User: The target is an ArsC/Spx/MgsR family protein from Lactococcus petauri.

Target sequence: MIKIYYRRQCHSSKQAIQWLKKHEIPFELITINKLPKEELLRLLPLTDRGFNTFLRRPGKDGGDIQFLTTKLMGLKYNDAVEFLHKTPQLLKTPLIVEEDKFFIGYNNEEIRQFIPSVQRQRKLW

Starting nanobody, numbered sequentially along its chain: QVQLQESGGGLVQAGGSLRLSCAVSGIIFSDADMYWYRQAPGKQRELVAIIFDDGTSAYADSAKGRFTISRDNTKNTVYLQMDNLKPEDTAVYYCNAEYRGSDYWGQGTQVTVSS

Backbone model:
């Protein structure tokens, strides 16, 4: 089961949802503020960049994001996970997850990892 | 002036159906992404369904298989067909338009599902 954790007014989230629907790939649609702490704990070890994999970059007018990110980076691991879970505005969207496969953002090449084998065989024709 | 006006709510027995409508004015409706949200007493507002400007739709897990979102760009209206209603669906349902980086909300329509 593919889960997509999304945010409103996020173009990449819209693109990912549209792509999954176009390819008739079933998914569970979840708002980013409902990302479970247990999911964060499961996904963090799967990347070599740790928290940076999941964090939004501060924008030009993103002072709150920069302040909160600085606070996060000063916490011990378990406290940082809890803080991030309670502060979902720090999380980059979309977060697309299927078991141990996950991808953040929208990338036409990377999102194809979620195409089922049967559909890939049909496309070759 | 942007206006979103929901209608179609009411009292219905479990297993029944309702069709909600949301008439939109003051924007170019065909360029808007449309949403239905709901809020039950004592709970946070939650997404029910999305329909994008290109007609692509998606559903929260609680709505999947029972609810259908649709839009009619000639009438500037978005719909939510709700089938096999359960008491847990009792909430105020809100129409929301995302248009050019801004959000616009309706006032809500009450849906009450009795057992």
């Amino acid at each position: 089961m593919i889960k997509i954790y999304y945010r409103r007014q996020c173009h990449s989230s819209k693109q990912a949802i549209q792509w999954l629907k176009k390819h008739e790939i079933p998914f569970e649609l979840i708002t980013i503020n409902k990302l479970p702490k247990e999911e964060l704990l499961r996904l963090l070890p799967l990347t070599d960049r740790g928290f940076n994999t999941f964090l939004r970059r501060p924008g030009k007018d993103g002072g709150d994001i920069q302040f909160l990110t600085t606070k996060l980076m000063g916490l011990k691991y378990n406290d940082a996970v809890e803080f991030l879970h309670k502060t979902p505005q720090l999380l980059k969207t979309p977060l697309i997850v299927e078991e141990d496969k996950f991808f953040i953002g929208y990338n036409n090449e990377e999102i194809r990892q979620f195409i089922p084998s049967v559909q890939r065989q049909r496309k070759l024709w | 002036q942007v206006q979103l006006q929901e209608s179609g709510g009411g009292l219905v027995q479990a297993g029944g159906s309702l069709r909600l409508s949301c008439a939109v004015s003051g924007i170019i409706f065909s360029d808007a992404d449309m949403y239905w949200y709901r809020q039950a007493p004592g709970k946070q507002r939650e997404l029910v369904a999305i329909i994008f400007d290109d007609g692509t739709s998606a559903y929260a897990d609680s709505a999947k298989g029972r609810f259908t979102i649709s839009r009619d760009n000639t009438k500037n209206t978005v719909y939510l067909q709700m089938d096999n209603l359960k008491p847990e669906d009792t909430a105020v349902y809100y129409c929301n338009a995302e248009y050019r980086g801004s959000d616009y909300w309706g006032q809500g329509t009450q849906v009450t599902v009795s057992s």

Model: Every structure here is a prediction, and the binding outcomes are computed from those modelled interfaces rather than measured.

User: The first step makes Y35L and D53S in the binder. Y35 in CDR1 packs on target R8, and D53 in CDR2 forms a salt bridge with target K14. Is this predicted to improve on the starting design?

Model: No, it is a large step backward, with no reliable binding pose. Losing either the ring against R8 or the charge against K14 could be responsible.

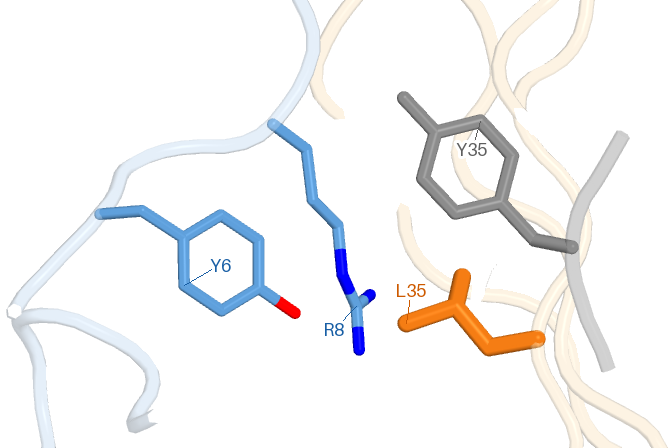
Y35L near target Y6 and R8, with the old side chain gray, the new one orange and target residues blue. Dashes in these pictures mark polar contacts in a single prediction; only those that persist from model to model count as bonds in the text.

User: Next come F52L and G55K in CDR2. F52 rests on target helix residues K14, I17 and Q18, while G55 has no steady contact. Is predicted binding less or more avid?

Model: Far less avid, and the model cannot place the binder confidently. Leucine may cover too little of the helix, or the loop may need glycine's flexibility.

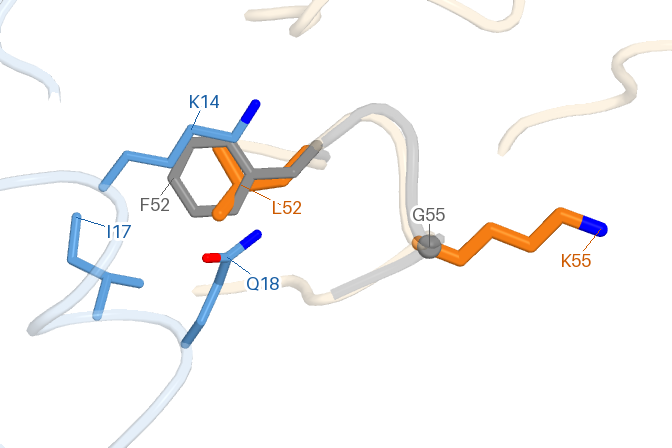
F52L and G55K with target K14, I17 and Q18.

User: Y59 in CDR2 grazes target L29. E98 in CDR3 packs on target Q9 and hydrogen-bonds to its backbone. Is predicted binding lower or higher after Y59F and E98N?

Model: Much lower, with no dependable pose. Asparagine removes a negative charge near target R8, which may matter, though Y59F could contribute.

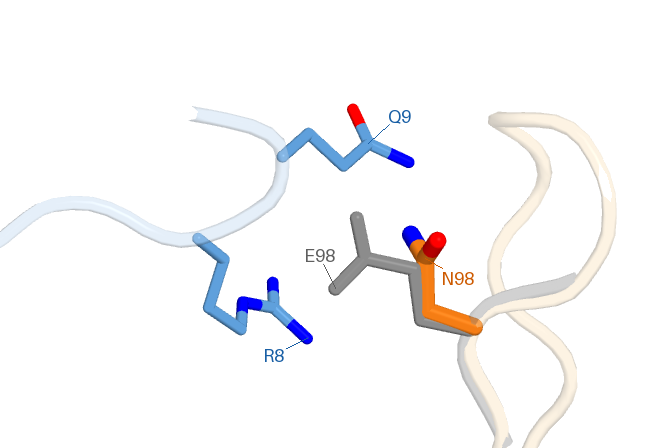
E98N, overlaid on the earlier pose, with target R8 and Q9.

User: Y35 lies against target R8, and S102 in CDR3 only brushes target Q9. Could Y35K and S102T cost the binder some grip?

Model: Yes, the predicted grip loosens greatly and the pose becomes uncertain. Replacing a ring with a positive charge beside arginine seems the likelier cause.

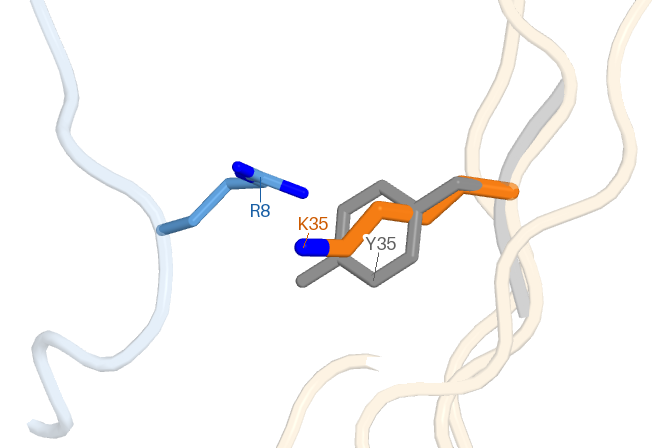
Y35K, overlaid on the earlier pose, with target R8.

User: In CDR3, N96 lightly touches target R8, and the G101 backbone hydrogen-bonds to target Q9. Do N96Q and G101V tend to improve or spoil binding?

Model: They are predicted to spoil it badly, leaving no trustworthy pose. Branched valine may distort the loop, or the longer glutamine may crowd R8.

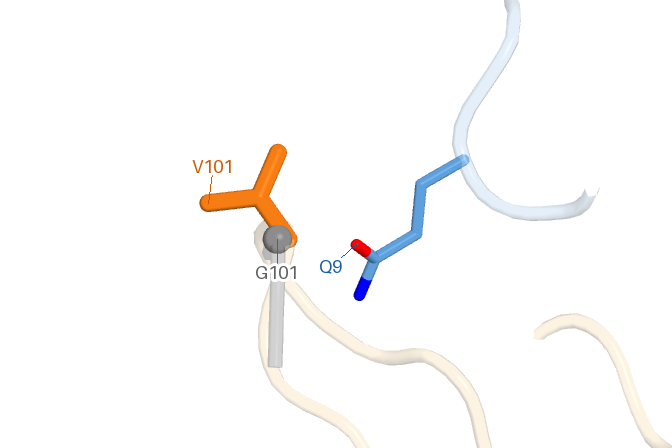
G101V, overlaid on the earlier pose, with target Q9.

User: Y35 packs on target R8, and I50 in CDR2 sits on target strand residues Y6 and L29. Are Y35F and I50L a predicted improvement?

Model: Yes, a large one, and both are carried forward. F35 still packs on R8, L50 touches L29 but not Y6, and binder E98 gains a salt bridge with R8. That bridge or a better hydrophobic fit could explain the gain.

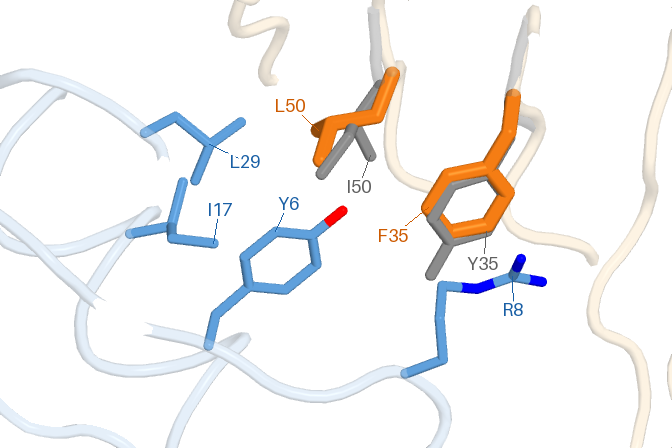
I50L and Y35F with target Y6, R8, I17 and L29.

User: F52 covers the target helix, and the backbone of S57 in CDR2 now hydrogen-bonds to target K21. With F52T and S57N, is predicted binding less or more avid than in the best design so far?

Model: Far less avid, without a convincing pose. Small, polar threonine probably cannot replace the ring over target I17, although S57N is not tested alone.

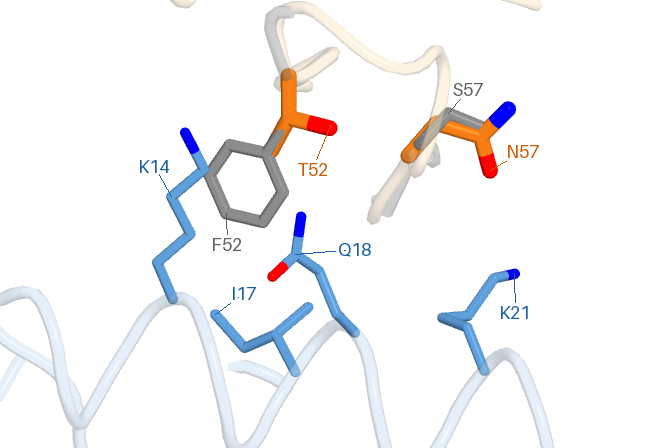
F52T and S57N, overlaid on the earlier pose, with target K14, I17, Q18 and K21.

User: D54 in CDR2 hydrogen-bonds to target Q18, and Y59 skims target L29. Is predicted binding lower or higher after D54N and Y59G?

Model: Lower. N54 keeps the hydrogen bond and G59 remains marginal, so the contacts do not explain it. Y59 may support the binder's own structure.

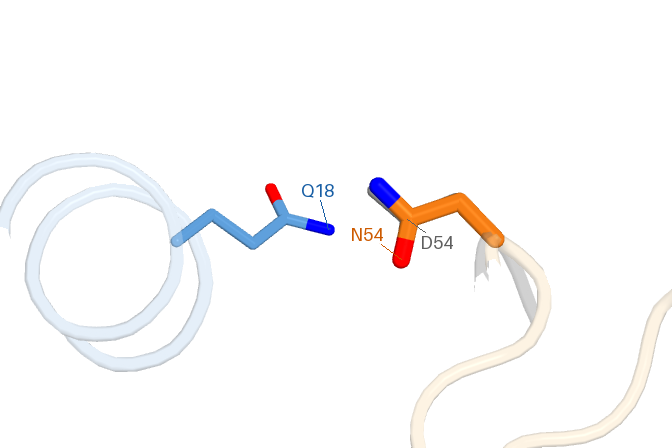
D54N with target Q18.

User: F35 rests on target R8, and D54 bonds to target Q18. Could the reversion F35Y, together with D54T, cost some grip?

Model: No, the predicted grip stays about the same, and neither is kept. Y35 packs on R8, T54 both bonds to and packs on Q18, and binder E98 loses its bridge to R8. Either ring seems acceptable at 35, and 54 may not need a charge, though opposing effects could cancel.

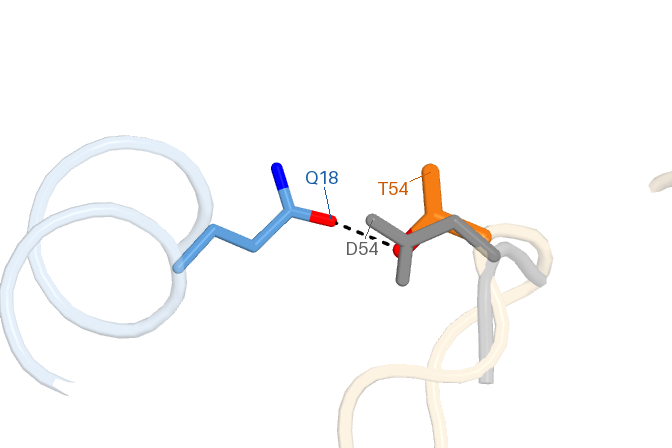
D54T with target Q18.

User: The S57 backbone bonds to target K21, and N96 now hydrogen-bonds to target R8. Do S57D and N96T tend to improve or spoil binding?

Model: They are predicted to improve it, and both are kept. D57 adds a salt bridge with K21 to the backbone bond, while T96 bonds to and packs on R8. Binder L50 reaches target Y6 and the binder's A97 backbone bonds to R8, which loses its hydrogen bond with Y37 and its bridge with E98. The new charge pairing and closer packing plausibly outweigh those losses.

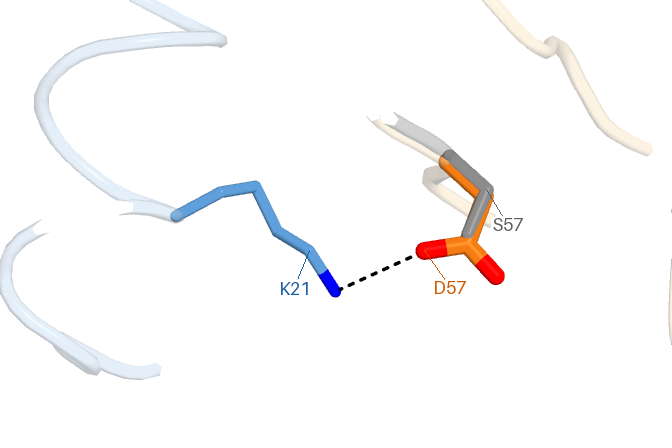
S57D with target K21.

User: D33 in CDR1 packs on and forms a salt bridge with target K14, while D57 pairs with target K21. Are D33I and D57E a predicted improvement on the best design so far?

Model: No, a large step backward, with no clear pose. Isoleucine cannot balance the lysine's charge, and glutamate's extra length may misplace the other acid.

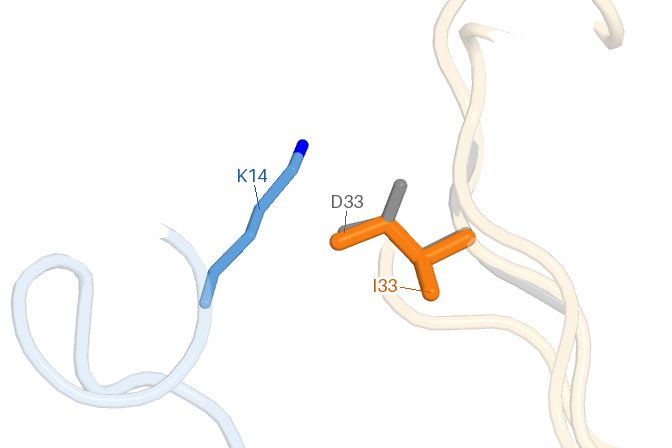
D33I, overlaid on the earlier pose, with target K14.

User: Y59 and S102 make only glancing contact with target L29 and Q9, respectively. Do Y59I and S102N make predicted binding less or more avid?

Model: Less avid. Both positions stay peripheral, and binder framework residue L47 even gains contact with target T31, so the contacts offer no clear reason.

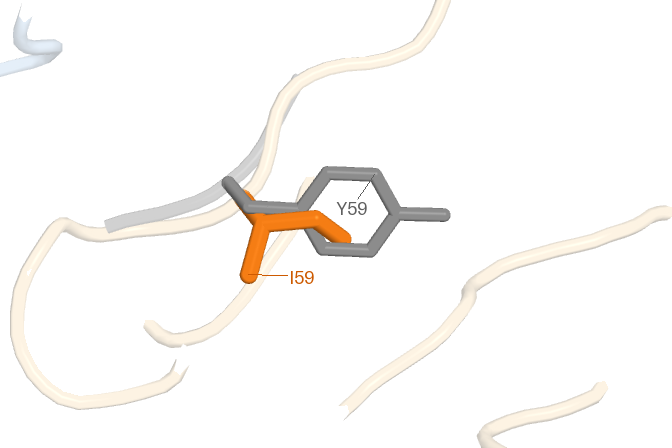
Y59I, with no target residue close enough to draw.

User: F35 packs on target R8, and A58 in CDR2 on target F27. Is predicted binding lower or higher after F35D and A58I?

Model: Much lower, despite new contacts. D35 forms a salt bridge with R8, binder Y37 and E98 re-engage it, and I58 touches target I17, K21, F27 and L29. However, binder L47 leaves target Y6 and L29, and L50 leaves Y6. The bulkier isoleucine may prop the surfaces apart, or an acid may be a poor replacement for the ring.

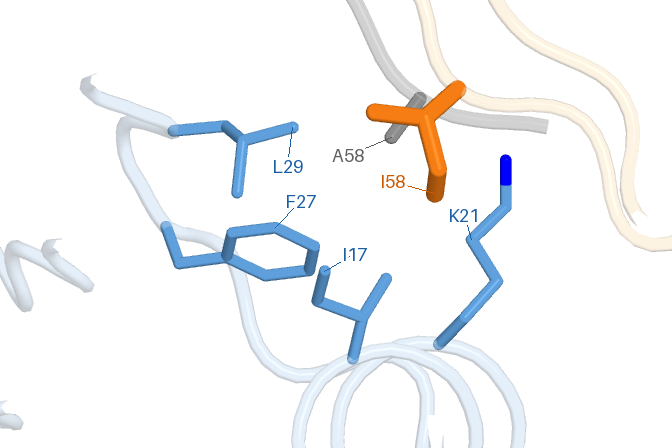
A58I with target I17, K21, F27 and L29.

User: T96 bonds to and packs on target R8. D103 in CDR3 forms a salt bridge with R8, and bonds to and packs on target Q9. Could T96D and D103Y cost some grip?

Model: Yes, the predicted grip loosens. D96 bridges to R8, and Y103 packs on R8 and Q9, keeping the Q9 bond. Binder Y37 trades packing for a hydrogen bond to R8 and E98 regains its bridge, but A97 loses its backbone bond and D33 its packing on target K14. Fit around R8 may matter more than added charge pairing.

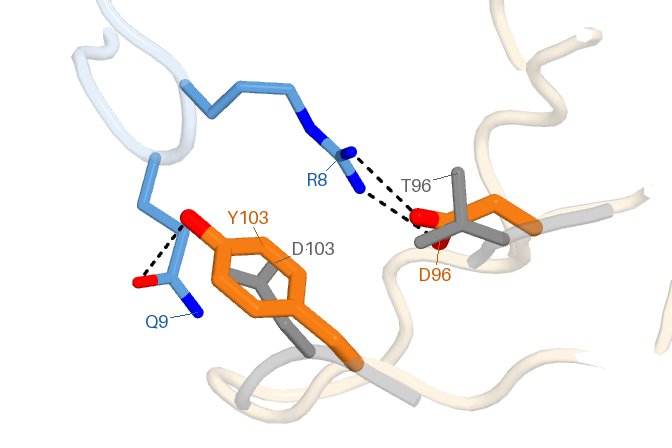
D103Y and T96D with target R8 and Q9.

User: E98 packs on target Q9 and bonds to its backbone, while S102 hardly reaches Q9. Do E98D and S102K tend to improve or spoil binding?

Model: They are predicted to improve it, and both are carried forward. D98 packs on target R8 and Q9, forms a salt bridge with R8, and bonds to Q9's backbone and side chain. Binder G101 and D103 lose their bonds to Q9, and D103 its bridge to R8. K102 stays peripheral, so the shorter acid's fit is the likelier reason, though it is not isolated.

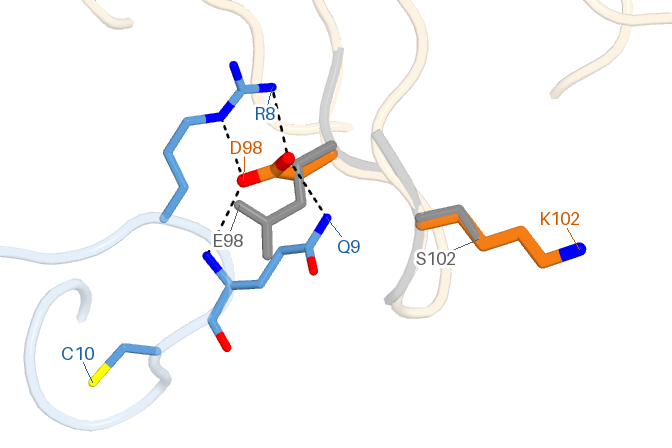
E98D and S102K with target R8, Q9 and C10.

User: D33 packs on and pairs with target K14, and G101 now just grazes target Q9. Are D33Q and G101N a predicted improvement on the best design so far?

Model: No, a step backward. Q33 keeps the packing but loses the salt bridge, a likely cause, while N101 adds no real contact.

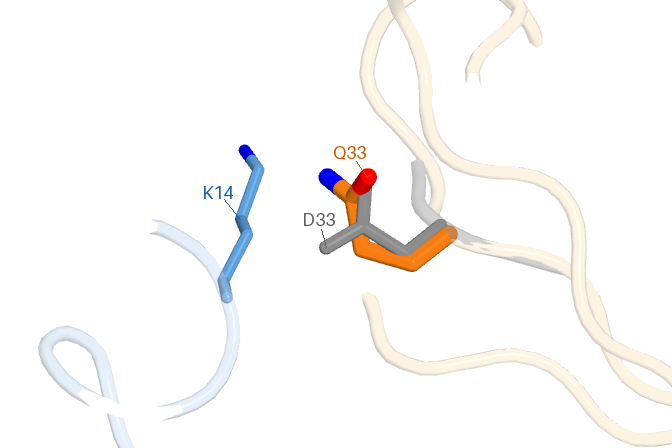
D33Q with target K14.

User: D33 and D57 form salt bridges with target K14 and K21, respectively. Is predicted binding less or more avid with D33Q and D57E?

Model: Far less avid. Q33 still packs and E57 keeps its backbone bond, but both bridges disappear, as does a bond from binder D98 to target Q9. The drop exceeds the previous step's, suggesting that side-chain length matters at 57 as well as charge.

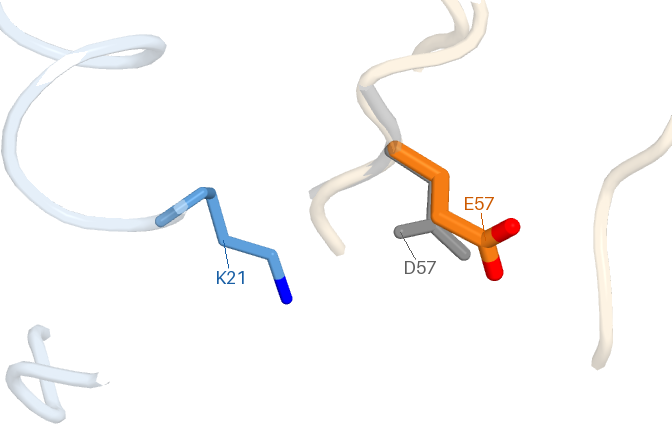
D57E with target K21.

User: L50 packs on target Y6 and L29, and F52 on target K14, I17 and Q18. Is predicted binding lower or higher after L50P and F52N?

Model: Much lower, and no pose is credible. Proline may disrupt the binder's strand, and asparagine gives up the ring's hydrophobic cover.

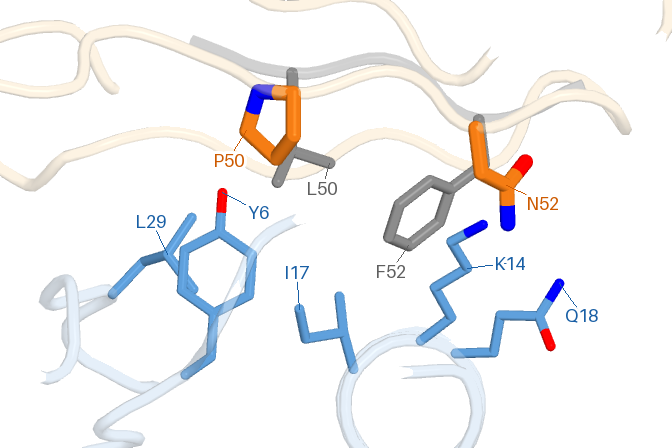
F52N and L50P with target Y6, K14, I17, Q18 and L29.

User: Which design is best overall, and what does this target want?

Model: The best carries Y35F, I50L, S57D, N96T, E98D and S102K. Its modelled interface is confident, and it is predicted to bind far better than the start.

Final sequence: QVQLQESGGGLVQAGGSLRLSCAVSGIIFSDADMFWYRQAPGKQRELVALIFDDGTDAYADSAKGRFTISRDNTKNTVYLQMDNLKPEDTAVYYCTADYRGKDYWGQGTQVTVSS

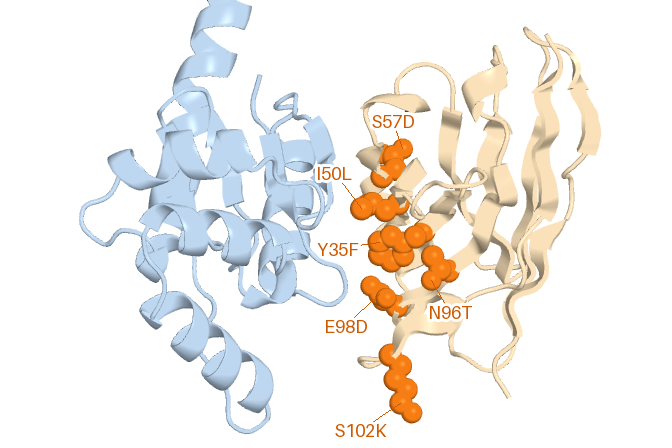
The whole final complex, with the target pale blue, the binder pale orange and side chains that differ from the start as orange spheres.

The predictions favor short acids facing the target's positive charges: binder D33 and D53 at K14, D57 at K21, and D98 at R8. Target R8 also appears to want an aromatic ring at binder position 35, supported by Y37 and T96, while D98 bonds to target Q9.

They favor hydrophobic cover too, with binder F52 on the target helix, L47 and L50 on target Y6 and L29, and small A58 against target F27. Binder position 54 seems to accept aspartate or threonine as a hydrogen-bond partner for target Q18.

Variants that remove the ring at binder 35 or 52, neutralize 33, lengthen 57 to glutamate, enlarge 58, or replace Y59 or G101 all fare worse in the predictions. Because every substitution comes paired with another, these are inferred cautions rather than isolated effects.